Researcher: The target is a cupin domain protein from Pithoviruses: MDTTDLVLDLNQSALRNEAYRHAIITTSKTQLVLMTLKLAEDIGKEIHQEDQFIYIVQGKGTAKLWLKTKNGKEIENTYNIYPGISITIPSGTWHNIINSGDIKMKLYTIYSPPEHDEDTYQETKPG

The starting nanobody, numbered sequentially, is: QVQLQESGGGVVGPGGSLRLACAFSGRTDSILIMAWFRQTPGEERDFVAAIALASGSTSYGDFVEGRFTITRDNAKNTVNLQMNFLKPEDTADYYCAALAYDPGGSVRHYWGQGTQVTVSS

Structure prediction before any mutation:
Amino acid sequence: MDTTDLVLDLNQSALRNEAYRHAIITTSKTQLVLMTLKLAEDIGKEIHQEDQFIYIVQGKGTAKLWLKTKNGKEIENTYNIYPGISITIPSGTWHNIINSGDIKMKLYTIYSPPEHDEDTYQETKPG
Amino acid sequence: QVQLQESGGGVVGPGGSLRLACAFSGRTDSILIMAWFRQTPGEERDFVAAIALASGSTSYGDFVEGRFTITRDNAKNTVNLQMNFLKPEDTADYYCAALAYDPGGSVRHYWGQGTQVTVSS
Repeated sequence: MDTTDLVLDLNQSALRNEAYRHAIITTSKTQLVLMTLKLAEDIGKEIHQEDQFIYIVQGKGTAKLWLKTKNGKEIENTYNIYPGISITIPSGTWHNIINSGDIKMKLYTIYSPPEHDEDTYQETKPG
Repeated sequence: QVQLQESGGGVVGPGGSLRLACAFSGRTDSILIMAWFRQTPGEERDFVAAIALASGSTSYGDFVEGRFTITRDNAKNTVNLQMNFLKPEDTADYYCAALAYDPGGSVRHYWGQGTQVTVSS
């Protein structure tokens, strides 16, 4: 693990990032990841056991969370997202992030515990 | 709500060109972005190109490397993908997509049926 970047300008890092996904800091319990979405691109509807925090640095879009009702039925909830918006995704929650704006979306996200390999670099969204 | 129909796929030799078209109809005023994606069997769809209808802003997948151009014809409700200098790696089903509001006000992808592009060596 390269420890030279433990203190960094996260907003500038996200703005400079051109990769779809780039894990930049991974500790035993925390993983910091930069993402860039092209126009109309989404992360894709997904679910995982890690808690996730997302912060929008640039661009406009839509966040979707499928939240359980009292009878256990999952209902899609949608939210307009833009710079300064955070999304907190509890463990076991289906979610998606969509770039519905007209510029690239730049964001960072934090997983707890780590979700991806510590050296993850995906120049484009993987197949 | 939004209906999409691709055309223009086919077989071409390496270095050749094809022009794909996507006609869109239905609730066309709800469309924010028109896009092209491509898919090989067993893989998720890859982003190829997009155009935001209000601004005309475009975006391309990194693998395009200047070889493809997305344009729109508002009079005909179509978007076109001009593909030049085709490589065998470009072989895929190409899907037109619209990112649009559904009647409930949520943004979602609408997909065409796809058109096959084959670049044979």

Every structure and binding outcome here is a computational prediction, not a measurement.

Is binding impaired by S57T+H109Y?

Modeller: No, it's predicted to improve. In CDR3, Y109 keeps histidine's hydrogen bond to the target's A40 backbone and its contact with D42, and adds packing against A40 and I98. In CDR2, T57 only grazes the target's D102, where serine packed. The larger aromatic ring plausibly explains the gain, though the mutations come together. This variant becomes the reference.

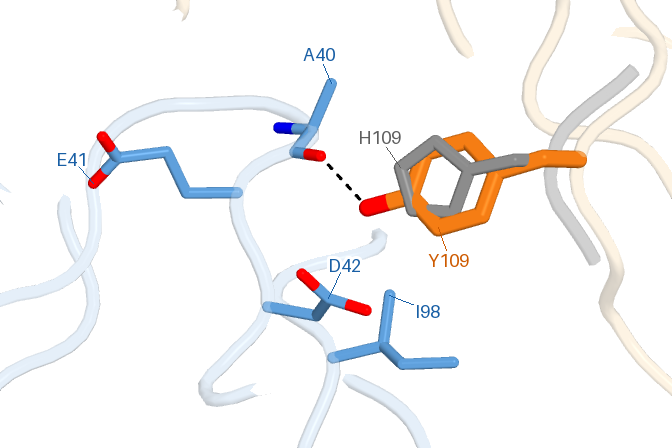
H109Y beside target A40, D42 and I98, with the old side chain gray, the new one orange and target residues blue. The close-ups each come from a single predicted structure, whose polar contacts are dashed; some don't hold up in repeat predictions, and the text doesn't count them.

Researcher: If I33F+A52T+S55Y were made, would binding suffer?

Modeller: Yes, severely, with no reliable binding pose predicted. In the reference, CDR1's I33 rests against target L39, A40 and S100, while A52 and S55 meet target D102. All three replacements are bulkier, so crowding is possible.

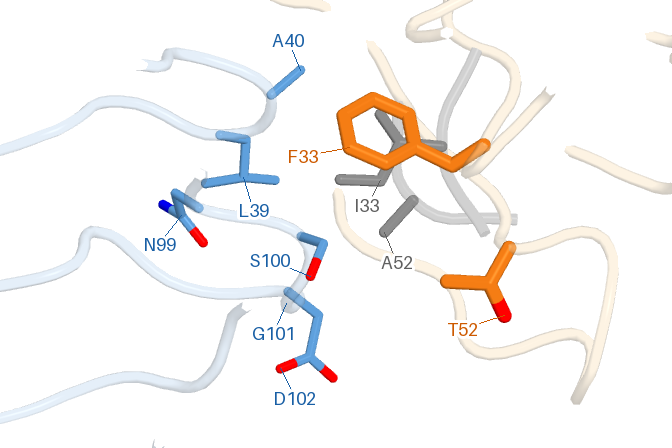
I33F and A52T near target L39, A40, S100 and D102.

Researcher: Is G104N+R108D a gain-of-affinity combination?

Modeller: Yes, predicted affinity improves. CDR3's R108 barely reaches the target's K64, another positive residue, whereas D108 forms a salt bridge with it. Position 104 makes no lasting contact either way, so the charge reversal is the likelier cause. Both mutations carry forward.

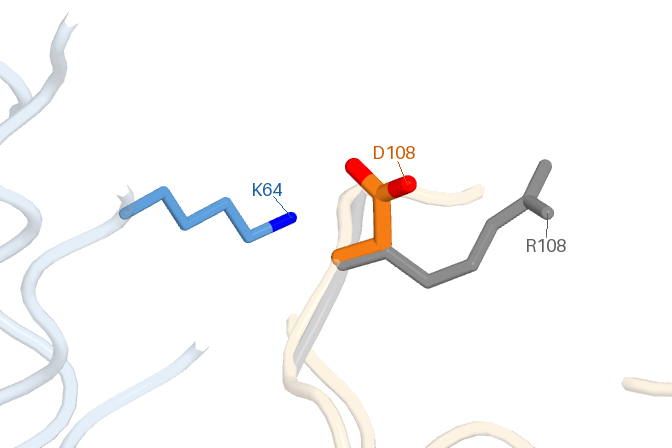
R108D beside target K64.

Researcher: I'm worried S55R+D102T might wreck binding. Should I be?

Modeller: No, predicted binding is about the same. R55 trades serine's hydrogen bond to the target's D102 for a salt bridge, perhaps an even exchange. The binder's own residue 102, in CDR3, has no steady target contact before or after. The reference stays.

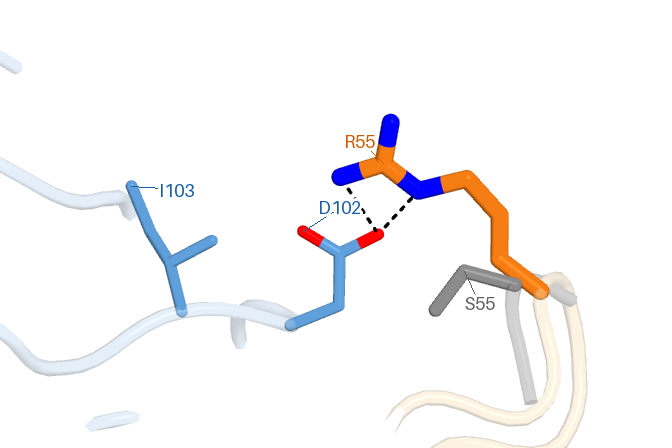
S55R near target D102 and I103.

Researcher: Is binding impaired by L32I+D108Y+Y109K?

Modeller: Yes, heavily, in the prediction. Y108 loses the salt bridge to target K64, and K109 gives up all of tyrosine's contacts. Residue 32 only brushes target S100 either way. The nanobody shifts, gaining contacts around target L39 but losing those with K38 and G127, which suggests CDR3 helps anchor it.

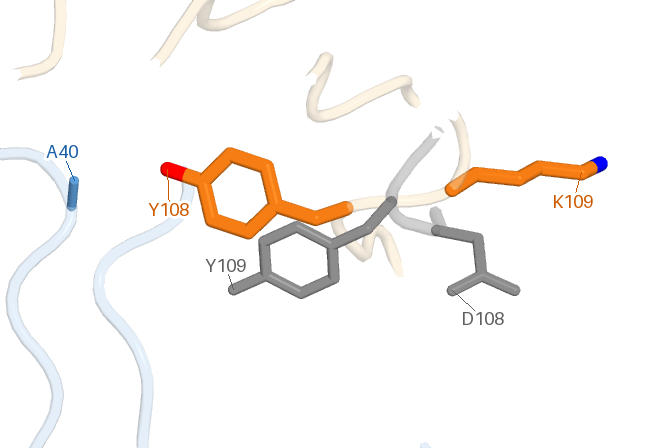
D108Y and Y109K near target A40, with the old binder laid onto the new pose.

Researcher: If A52N+S55R+D102T were made, would binding suffer?

Modeller: No, it's expected to improve. N52 still packs against target D102, and its amide adds a hydrogen bond to the target's G101 backbone. R55 forms its salt bridge, and T57 now bonds to the backbone of target D102. Since the other two mutations were neutral together, A52N makes the difference in this setting. All three enter the reference.

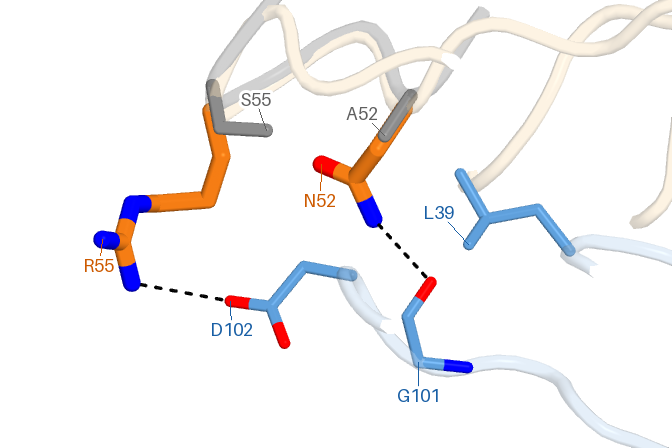
A52N and S55R near target L39, G101 and D102.

Researcher: Is N52A+T57G a gain-of-affinity combination?

Modeller: No, it reduces predicted affinity. A52 retains the packing, but the hydrogen bonds from positions 52 and 57 to the target's G101 and D102 backbone both disappear. This loop seems to reward polar partners for its main chain.

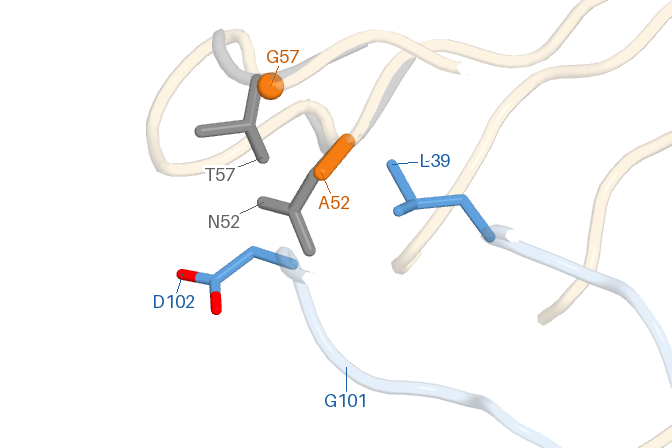
N52A and T57G near target L39, G101 and D102.

Researcher: Should I worry about N52R+D108S?

Modeller: Yes, binding is predicted to worsen sharply, with no dependable pose. Arginine may be too long for asparagine's place beside target G101, and serine lacks the charge to pair with target K64. Either could be responsible.

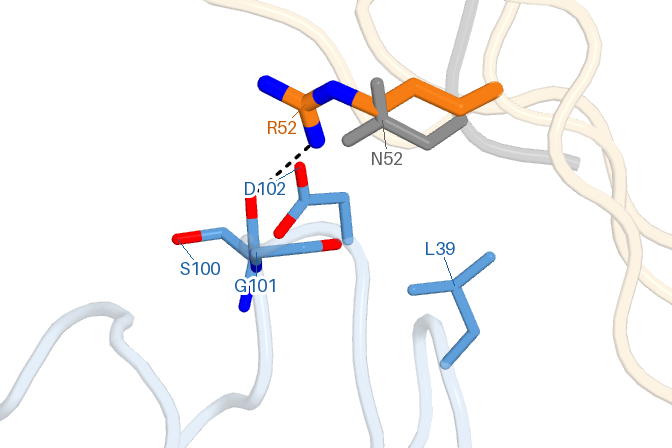
N52R near target S100, G101 and D102.

Researcher: Is binding impaired by R55S+T57G+T102D?

Modeller: Yes, modelled binding weakens. The salt bridge and backbone hydrogen bond to target D102 both go, while binder residue 102 still makes no steady contact. The exchanges at 55 and 102 were neutral earlier, and both variants containing T57G lose ground, so I suspect the glycine.

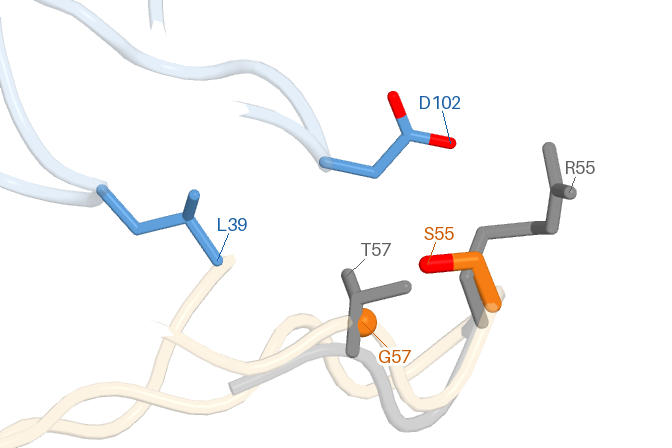
R55S and T57G near target L39 and D102.

Researcher: If S59R+S106A+Y109H were made, would binding suffer?

Modeller: Yes, greatly, and no convincing pose is predicted. In the reference, S59 sits against target L39, and CDR3's S106 hydrogen-bonds to target E76 and T78, which alanine's side chain cannot do. The starting design docks with H109, so that reversion seems an unlikely sole cause.

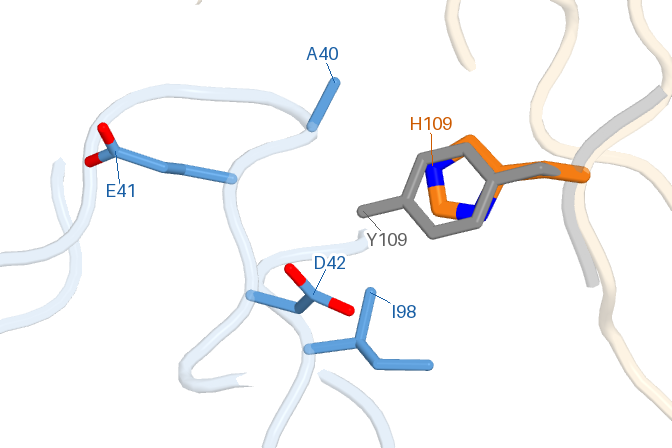
Y109H near target A40, D42 and I98, with the variant laid onto the reference pose.

Researcher: Is L32Q+A50V+S59Y a gain-of-affinity combination?

Modeller: No, predicted affinity falls steeply, leaving the pose uncertain. L32 hardly touches the target, but A50 and S59 both lie against its L39. Larger side chains there may leave that leucine too little room.

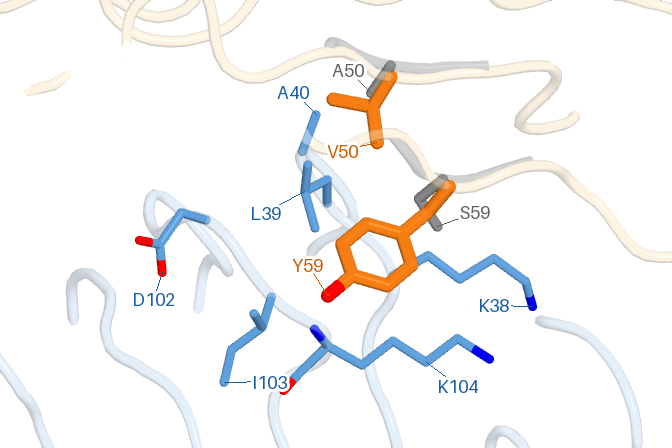
A50V and S59Y near target K38, L39 and A40, with the variant laid onto the reference pose.

Researcher: I'm worried T57R+S106G might wreck binding. Should I be?

Modeller: Yes, the prediction is much worse, with no trustworthy pose. Arginine replaces the compact threonine that bonds to the target's D102 backbone. Glycine removes the hydroxyl facing target E76 and T78 and may make CDR3 floppier. Their effects can't be separated.

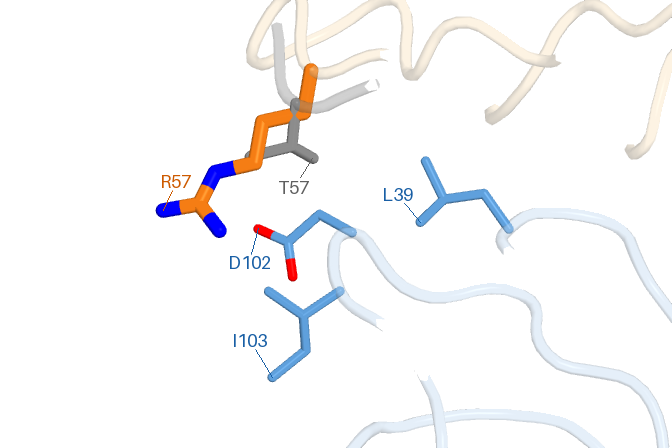
T57R near target L39, D102 and I103.

Researcher: Is binding impaired by R55P+S59N?

Modeller: Yes, it's predicted to be far weaker, and no clear pose emerges. Proline cannot form the salt bridge to target D102 and may distort CDR2. Asparagine adds polar bulk beside the target's hydrophobic L39.

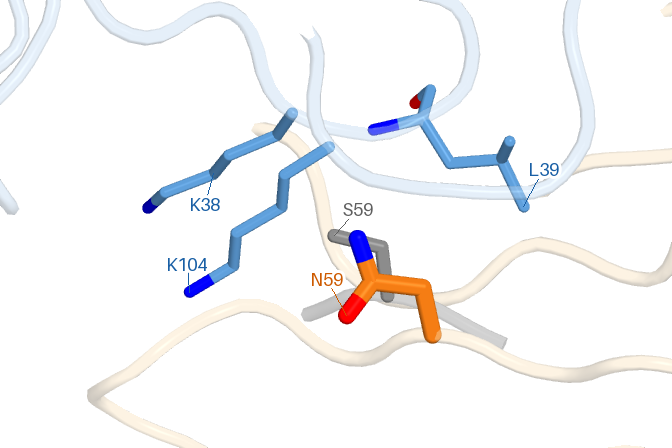
S59N near target K38, L39 and K104.

Researcher: If R55M+S59R were made, would binding suffer?

Modeller: Yes, considerably, again without a reliable predicted pose. Methionine has no charge to offer target D102, but earlier designs dock without that salt bridge. I therefore lean toward R59, which would bring bulk to target L39 and positive charge near K38.

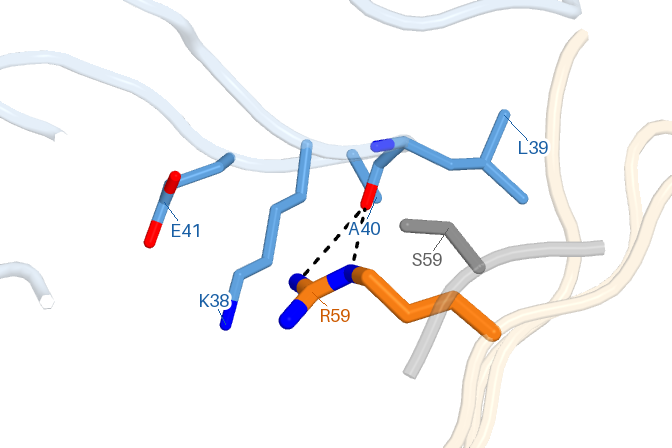
S59R near target K38, L39 and A40.

Researcher: Is A50G+D108E a gain-of-affinity combination?

Modeller: No, computed affinity drops. G50 nearly loses touch with target L39. E108 keeps the salt bridge to target K64, but its longer side chain comes close to the target's negative E76. Lost packing and repulsion could both contribute, despite new contacts from the binder's F47 to L39 and L99 to A40.

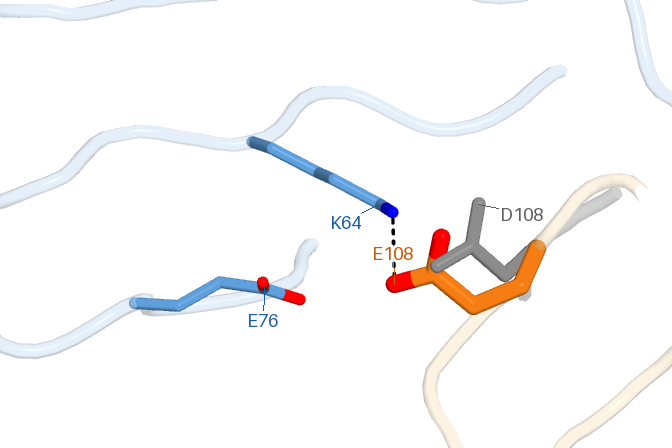
D108E near target K64 and E76.

Researcher: Should I worry about S59T+S106T?

Modeller: Yes, predicted binding is much worse. T59 still packs against target L39. T106 keeps its hydrogen bond and packing with target T78 but loses the bond to E76. The added methyl groups may fit poorly, though these contacts don't fully explain so large a drop.

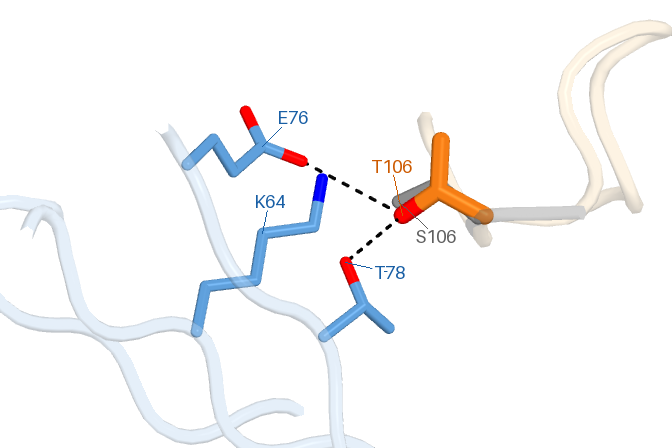
S106T near target K64, E76 and T78.

Researcher: Which design is best overall?

Modeller: The one carrying A52N+S55R+S57T+D102T+G104N+R108D+H109Y. It's predicted to bind far better than the start, with moderate confidence in the interface. Its sequence is: QVQLQESGGGVVGPGGSLRLACAFSGRTDSILIMAWFRQTPGEERDFVAAINLARGTTSYGDFVEGRFTITRDNAKNTVNLQMNFLKPEDTADYYCAALAYTPNGSVDYYWGQGTQVTVSS

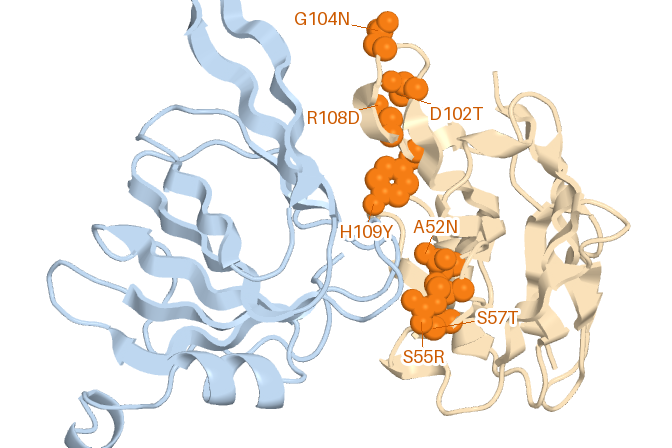
The final complex, with the target pale blue, the binder pale orange and side chains that differ from the start as orange spheres.

Researcher: What does this target want from a binder?

Modeller: In CDR2, the predictions favor compact polar residues, N52 and T57, bonding to the target's G101 and D102 backbone. R55 pairs with target D102, though its salt bridge shows no clear benefit. Small side chains, A50 and S59, suit target L39, while the hydrophobic I33 and L99 flank target S100.

In CDR3, they favor serine at 106 for target E76 and T78, a short acidic residue at 108 for K64, and tyrosine at 109 against A40 and D42.

They disfavor enlarging 50 or 59, glycine at 50 or 57, arginine at 52 or 57, and replacing S106 or D108. Those changes all come with other mutations, so each warning remains an inference.